Q: The target is a GNAT family acetyltransferase from Streptomyces, possibly just one domain of it, with this sequence: MAASAQRRGIGRSLTTALIDDARAAGIEVLTLDARGDNTHALALYRSLGFVEYGRLPDFVAVGERRYDKVFYMVDFRRQG

The starting binder is this antibody Fv: VH: QVQLVQSGAEVKKPGASVKVSCKASGYTFTGYNMSWVRQAPGQGLEWMGVIVSDGNTLYAQKLQGRVTMTTDTSTSTAYMELRSLRSDDTAVYYCARQDSPTKIVWGQGTTVTVSS VL: DIQMTQSPSSLSASVGDRVTITCRASEDISSVLSWYQQKPGKAPKLLIYAASYLQTGVPSRFSGSGSGTDFTLTISSLQPEDFATYYCQQSKSRGTFGQGTKLEIK

In silico complex, binder last:
């Protein structure tokens, strides 16, 4: 699942639902990506247990502006 | 499957320039980052810079002013040009394309020898 | 720029030995660290991503640990094909590499 644009970002209730669905389906590791300037979404993901595991600089273009593509993961096997 | 094929070995004199090409084969979308990494004989990997498919570049600070990275989208080819060559620029030069933290493809390397 | 310092710079070991290589970042990089294996004349091969996750096709004798600034690559039982140079790379900013660790088989 290679989501990369801001419009693919997920609010708290949608992200929590995704996490709950993934856990119920037995998924062990959930990954997502986001635009690096979306500090609100990134902070939300960290608050839900996601950690950054990769970054592609200036990968996403919106007009003349450039943003990093940032990769986040949560490993349900390692949440204590 | 994307493959990266680099141009052949080069022998240059100090003060000259070299331009290494890196051709992608297979189906390619825009939005890729192409990194350049070099390795002097017996030394470690040195990141040189990256070019985004739209032409934006970010170079290692020590190479700023001597390096230019470009792309030609019509031929799916990336280029790295290093100017004012010195003997310590002797190295194998790699291109590398990365789509995600786990998807990275390397070129075969291009040996550039700078000798008087 | 984030500096990556590897230790040791080289080591010799026998088949079957447990080998540990460390990497220290000059600032917090969370888990945005990869380990590569490079054999002479070849491009680097990705072993570990996100500090501790094995790349597909990499033998389970390789493992990674750490977060923040201190990271470790472990080979639990050294094999003859593990003779190589190993590099860490942070990709939080500008993709810098450690200086490498050359592993020689006795």

Where do they meet?

A: Mainly on target strands, around Glu52 to Leu56, Phe71, Met73 and Asp75, along with the Pro57–Asp58 loop, Phe59, Arg66 and helical Arg78. The prefixes H: and L: mark the binder's heavy and light chains, each numbered sequentially, while target residues have no prefix. Every structure and outcome here is computed, not measured. Each variant is built on the reference, the best design so far, and compared with it.

Q: What does H:V52I do?

A: It scores about level with the reference. This CDR-H2 residue rests against Asp58 as either valine or isoleucine, so the extra carbon finds no new partner.

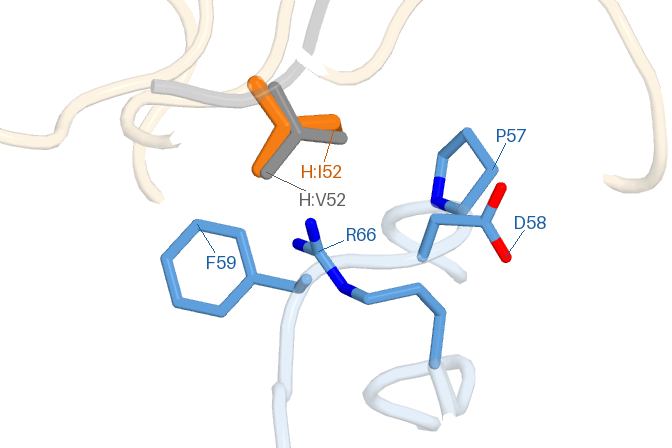
H:V52I near Asp58 and Phe59, with the old side chain gray, the new one orange and target residues blue. Throughout, dashed lines are the polar contacts of just the one model drawn; a bond that most other predictions lack is treated as absent in the text.

Q: And H:V52I + H:D99Y + L:S91I?

A: Again the score is about the same. H:Ile52 now reaches Phe59, and L:Ile91 in CDR-L3 meets Gly54 and forms a backbone hydrogen bond with Arg55. H:Tyr99, like the aspartate it replaces, only grazes Leu56 and Phe71, while L:Lys92 loses its packing against Glu52. Gains and losses may cancel.

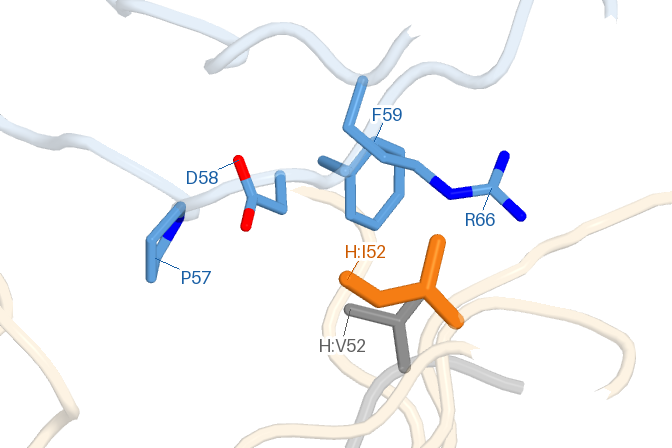
H:V52I beside Pro57, Asp58, Phe59 and Arg66.

Q: How does H:G31D + L:V32A + L:S91M fare?

A: It scores above the reference, and all three changes are kept. L:Met91 makes a backbone hydrogen bond with Arg55, which serine hardly touched. In CDR-L1, L:Ala32 keeps Tyr53 but gives up Glu52 and Gly54. H:Asp31 has no lasting contact, and L:Ser52 loses its hydrogen bond to Arg78. The backbone bond may help, but the previous variant had it too without improving, so the cause stays open.

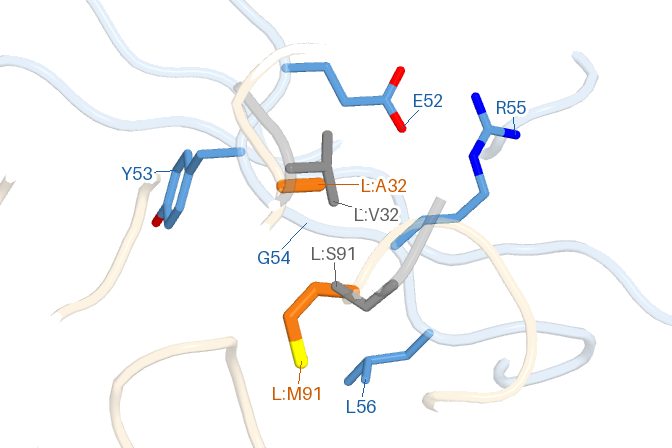
L:V32A and L:S91M along the target from Glu52 to Leu56.

Q: What about L:Y53L?

A: This variant scores above the reference and replaces it. The CDR-L2 tyrosine lay against Met73, Asp75 and Arg78, hydrogen bonding to the latter two. Leucine keeps Met73 and adds Val29, and L:Ser31 gains a backbone hydrogen bond with Glu52. A compact nonpolar side chain probably suits those two greasy residues, while exposed hydrogen bonds can be worth little because water competes for them.

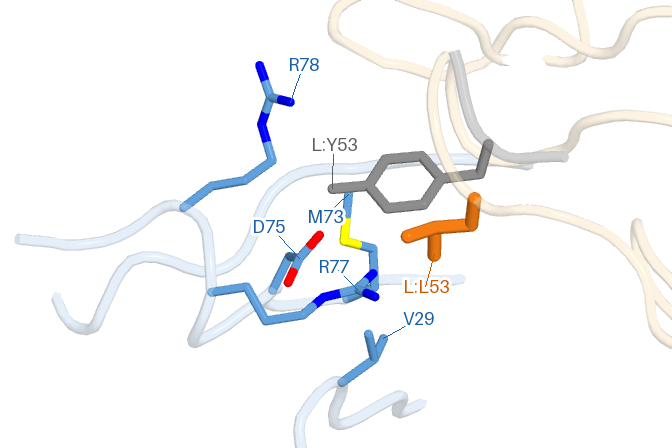
L:Y53L among Val29, Met73, Asp75 and Arg78.

Q: What happens with L:S31L?

A: The score hardly moves. Leucine picks up Val51, but the hydrogen bonds from L:Ser31 and L:Ser30 to the Glu52 backbone disappear, as does L:Lys92's packing there. It looks like an even trade of polar contacts for a nonpolar one.

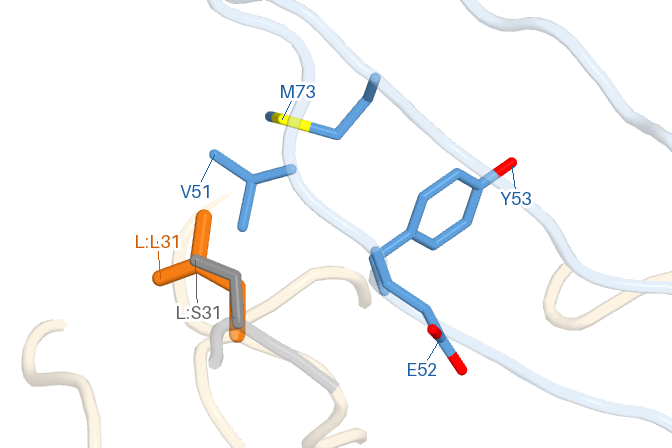
L:S31L near Val51, Glu52 and Tyr53.

Q: And L:A32Y?

A: It scores far below the reference. Alanine sat against Tyr53, whereas with tyrosine the complex has no reliable predicted arrangement. A large ring probably cannot fit so close to the target strand.

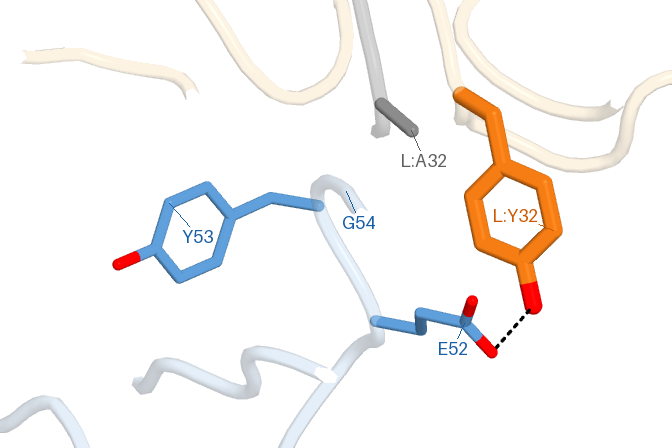
L:A32Y with Glu52, Tyr53 and Gly54.

Q: How about H:N33I + H:V52T + L:S30G?

A: That comes out roughly even. H:Ile33 in CDR-H1 adds Leu56 to the existing Phe59 contact, and a few neighbours gain contacts too. However, H:Thr52 only brushes Asp58 and Arg66, where valine packed, and L:Gly30 and L:Ser31 make no hydrogen bonds to Glu52. These effects may offset one another.

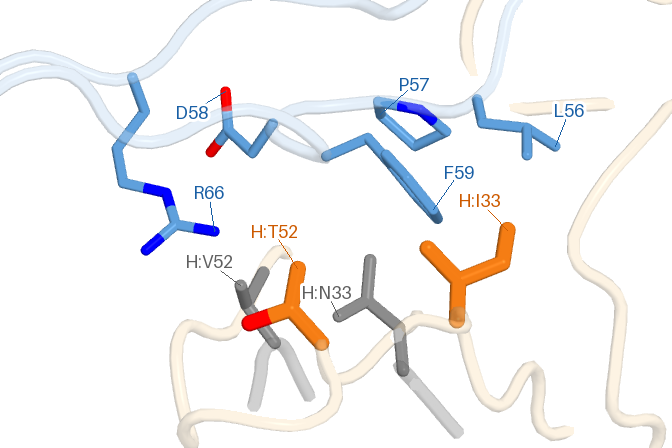
H:V52T and H:N33I around Leu56, Asp58, Phe59 and Arg66.

Q: What does H:P101W give?

A: A score far below the reference. The CDR-H3 proline nestles against Tyr53 and Phe71. Tryptophan touches both, plus Gly54 and Leu56, but L:Tyr49 loses Tyr53. Despite its wider reach, the bulky ring may disturb the fit, and the loop may miss proline's rigidity.

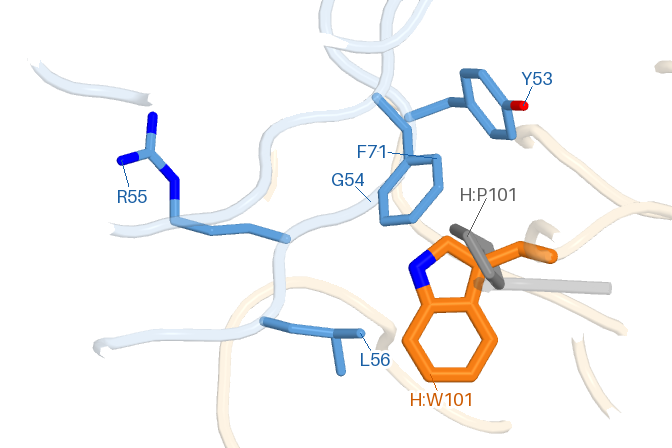
H:P101W by Tyr53, Gly54, Leu56 and Phe71.

Q: And H:S100I + H:P101F + L:A32L?

A: This too falls far below the reference. The original residues sat against Phe71 and Tyr53, and with all three enlarged, no trustworthy binding geometry emerges. Crowding is plausible, though no single change can be blamed.

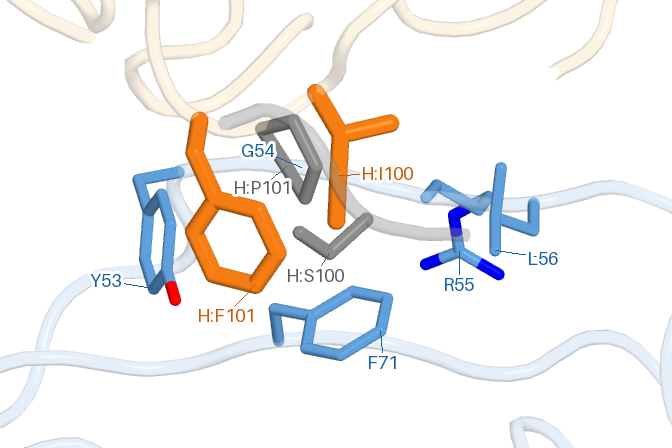
H:P101F and H:S100I near Tyr53, Leu56 and Phe71.

Q: What comes of L:A50M?

A: It scores far below the reference. This CDR-L2 alanine touches both Tyr53 and Met73, and methionine leaves the binder's placement uncertain. The likely reading is that a methyl group already fills the available space.

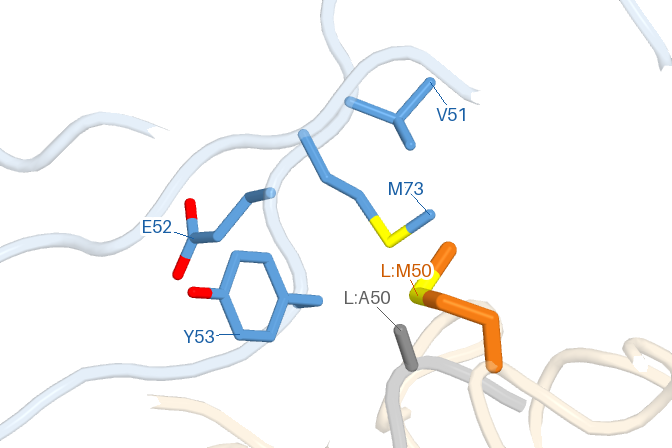
L:A50M beside Tyr53 and Met73.

Q: How does L:S52Y compare?

A: It scores above the reference and is carried forward. Serine scarcely reached Arg78, but tyrosine lies against Met73, Asp75 and Arg78 and hydrogen bonds to Asp75. A ring with a polar tip seems well matched to this mixed surface. These are much the same contacts L:Tyr53 once made, now with L:Leu53 alongside.

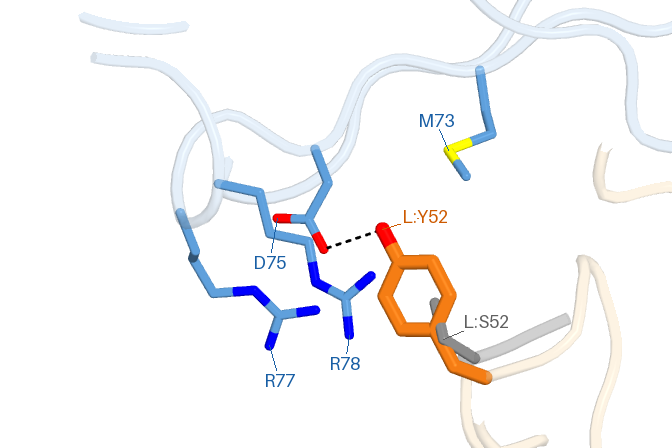
L:S52Y against Met73, Asp75 and Arg78.

Q: And H:L58I?

A: The score is essentially unchanged. In CDR-H2, isoleucine keeps leucine's contact with Pro57 and adds Asp58, but a hydrocarbon probably gains little from an exposed acidic residue.

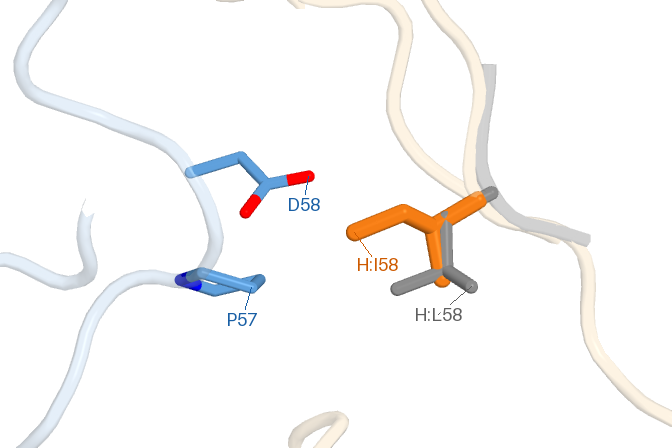
H:L58I next to Pro57 and Asp58.

Q: What about H:D54Y + H:S100R + H:P101I?

A: The variant lands far below the reference. H:Tyr54 forfeits aspartate's salt bridge with Arg66, and H:Val52 loses that arginine too. H:Ile101 only skims Tyr53, where proline held both Tyr53 and Phe71. H:Arg100 keeps Phe71 and forms a salt bridge with the target's Asp33, apparently too little to compensate.

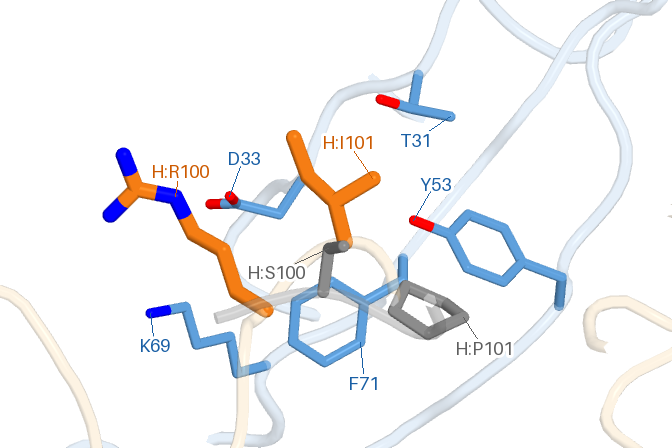
H:P101I and H:S100R near Asp33, Tyr53 and Phe71, with the old binder laid onto the new pose.

Q: How does L:A32V + L:Y52S + L:L53Y do?

A: It scores below the reference. All three positions return to their starting residues. L:Val32 regains Glu52 and Gly54, and L:Tyr53 takes over the Asp75 hydrogen bond, but L:Ser52 hardly reaches the target, and packing on Arg66 shifts from H:Val52 and H:Asp54 to H:Asn56. The drop agrees with the earlier single changes favoring L:Tyr52 and L:Leu53.

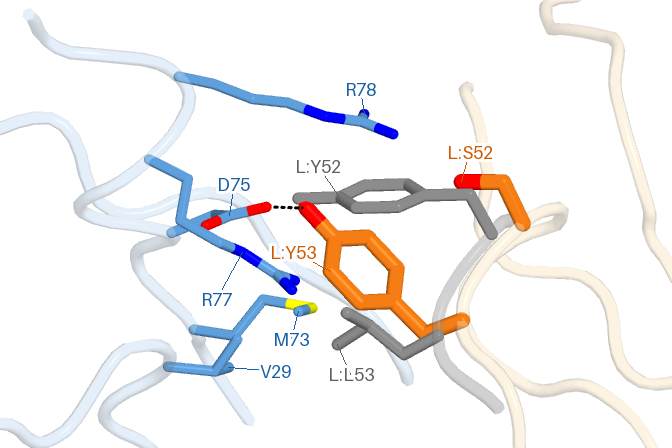
L:L53Y and L:Y52S near Val29, Met73, Asp75 and Arg78.

Q: What does L:Y52W do?

A: It scores on a par with the reference, so tyrosine stays. Tryptophan still covers Met73 and Arg78 and hydrogen bonds to Asp75, although it no longer packs against that aspartate. Either aromatic hydrogen bond donor seems to serve.

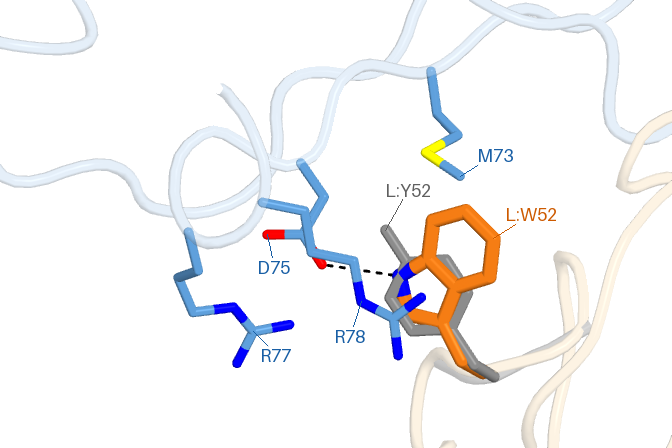
L:Y52W with Met73, Asp75 and Arg78.

Q: And L:Y52R?

A: Arginine scores below the reference. It forms a salt bridge with Asp75, but loses Met73 and puts its positive charge beside Arg78. Repulsion and lost nonpolar contact probably outweigh the new charge pair.

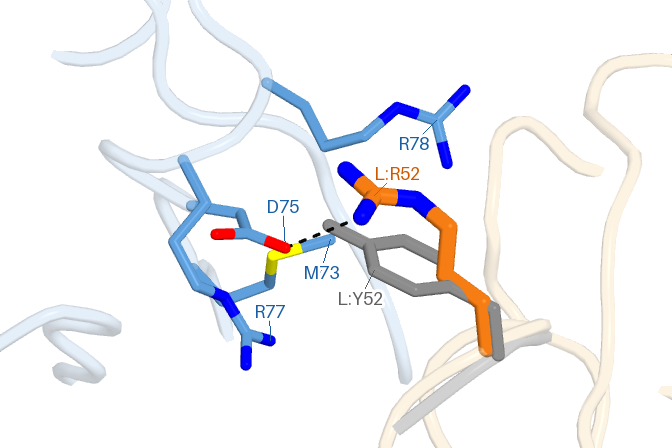
L:Y52R by Met73, Asp75 and Arg78.

Q: How about L:S30G + L:S31L + L:A32N?

A: This scores above the reference and takes its place. L:Asn32 keeps Tyr53, adds Glu52 and hydrogen bonds to the Gly54 backbone, while L:Leu31 meets Val51. Both serines' hydrogen bonds to Glu52 go, as does L:Lys92's packing there. Since the first two changes appeared earlier in variants that scored level, the asparagine is a plausible contributor, but it is never tested alone.

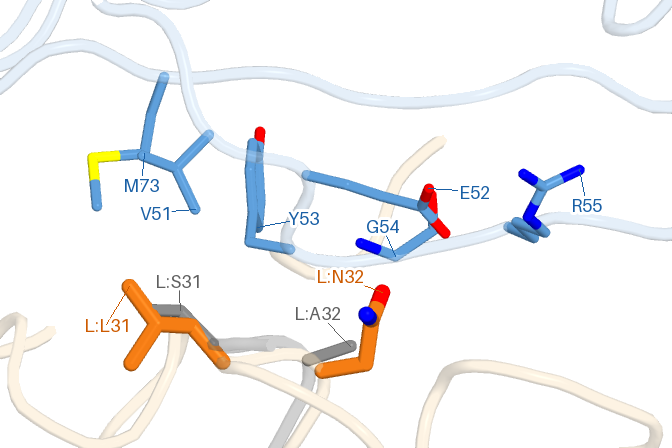
L:A32N and L:S31L along Val51, Glu52, Tyr53 and Gly54.

Q: Which design is best overall?

A: That last variant, which scores far above the start and has a confidently predicted interface. It carries H:G31D + L:S30G + L:S31L + L:V32N + L:S52Y + L:Y53L + L:S91M.

Its sequence is: VH: QVQLVQSGAEVKKPGASVKVSCKASGYTFTDYNMSWVRQAPGQGLEWMGVIVSDGNTLYAQKLQGRVTMTTDTSTSTAYMELRSLRSDDTAVYYCARQDSPTKIVWGQGTTVTVSS VL: DIQMTQSPSSLSASVGDRVTITCRASEDIGLNLSWYQQKPGKAPKLLIYAAYLLQTGVPSRFSGSGSGTDFTLTISSLQPEDFATYYCQQMKSRGTFGQGTKLEIK

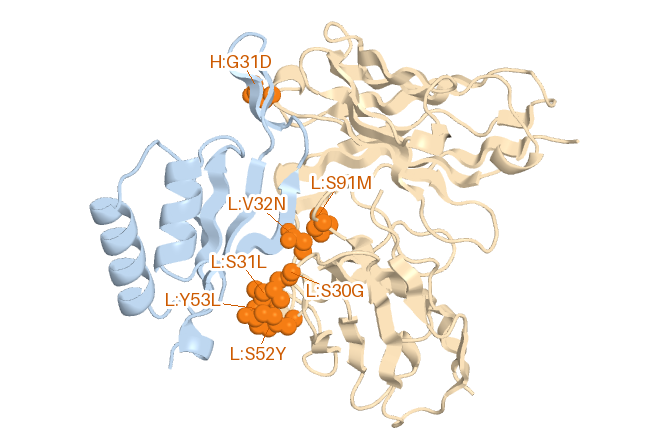
The whole final complex, with the target pale blue, the binder pale orange and side chains that differ from the start as orange spheres.

Q: So what does this target want from a binder?

A: The predictions most clearly favor two CDR-L2 features: leucine at L:53 against Val29 and Met73, and an aromatic hydrogen bond donor at L:52 spanning Met73 and Arg78 and reaching Asp75. With less certainty, because they arrive with other changes, they favor L:Asn32 and L:Met91 bonding to the target backbone at Gly54 and Arg55, and L:Leu31 on Val51.

Around Tyr53 and Phe71, they favor keeping the compact L:Ala50 and H:Pro101. H:Asp54 opposite Arg66 also seems worth retaining, while similar nonpolar swaps at H:52 and H:58 make little difference. The things to avoid are bulk at L:50 or H:101, a large ring at L:32, and a positive charge at L:52 next to Arg78.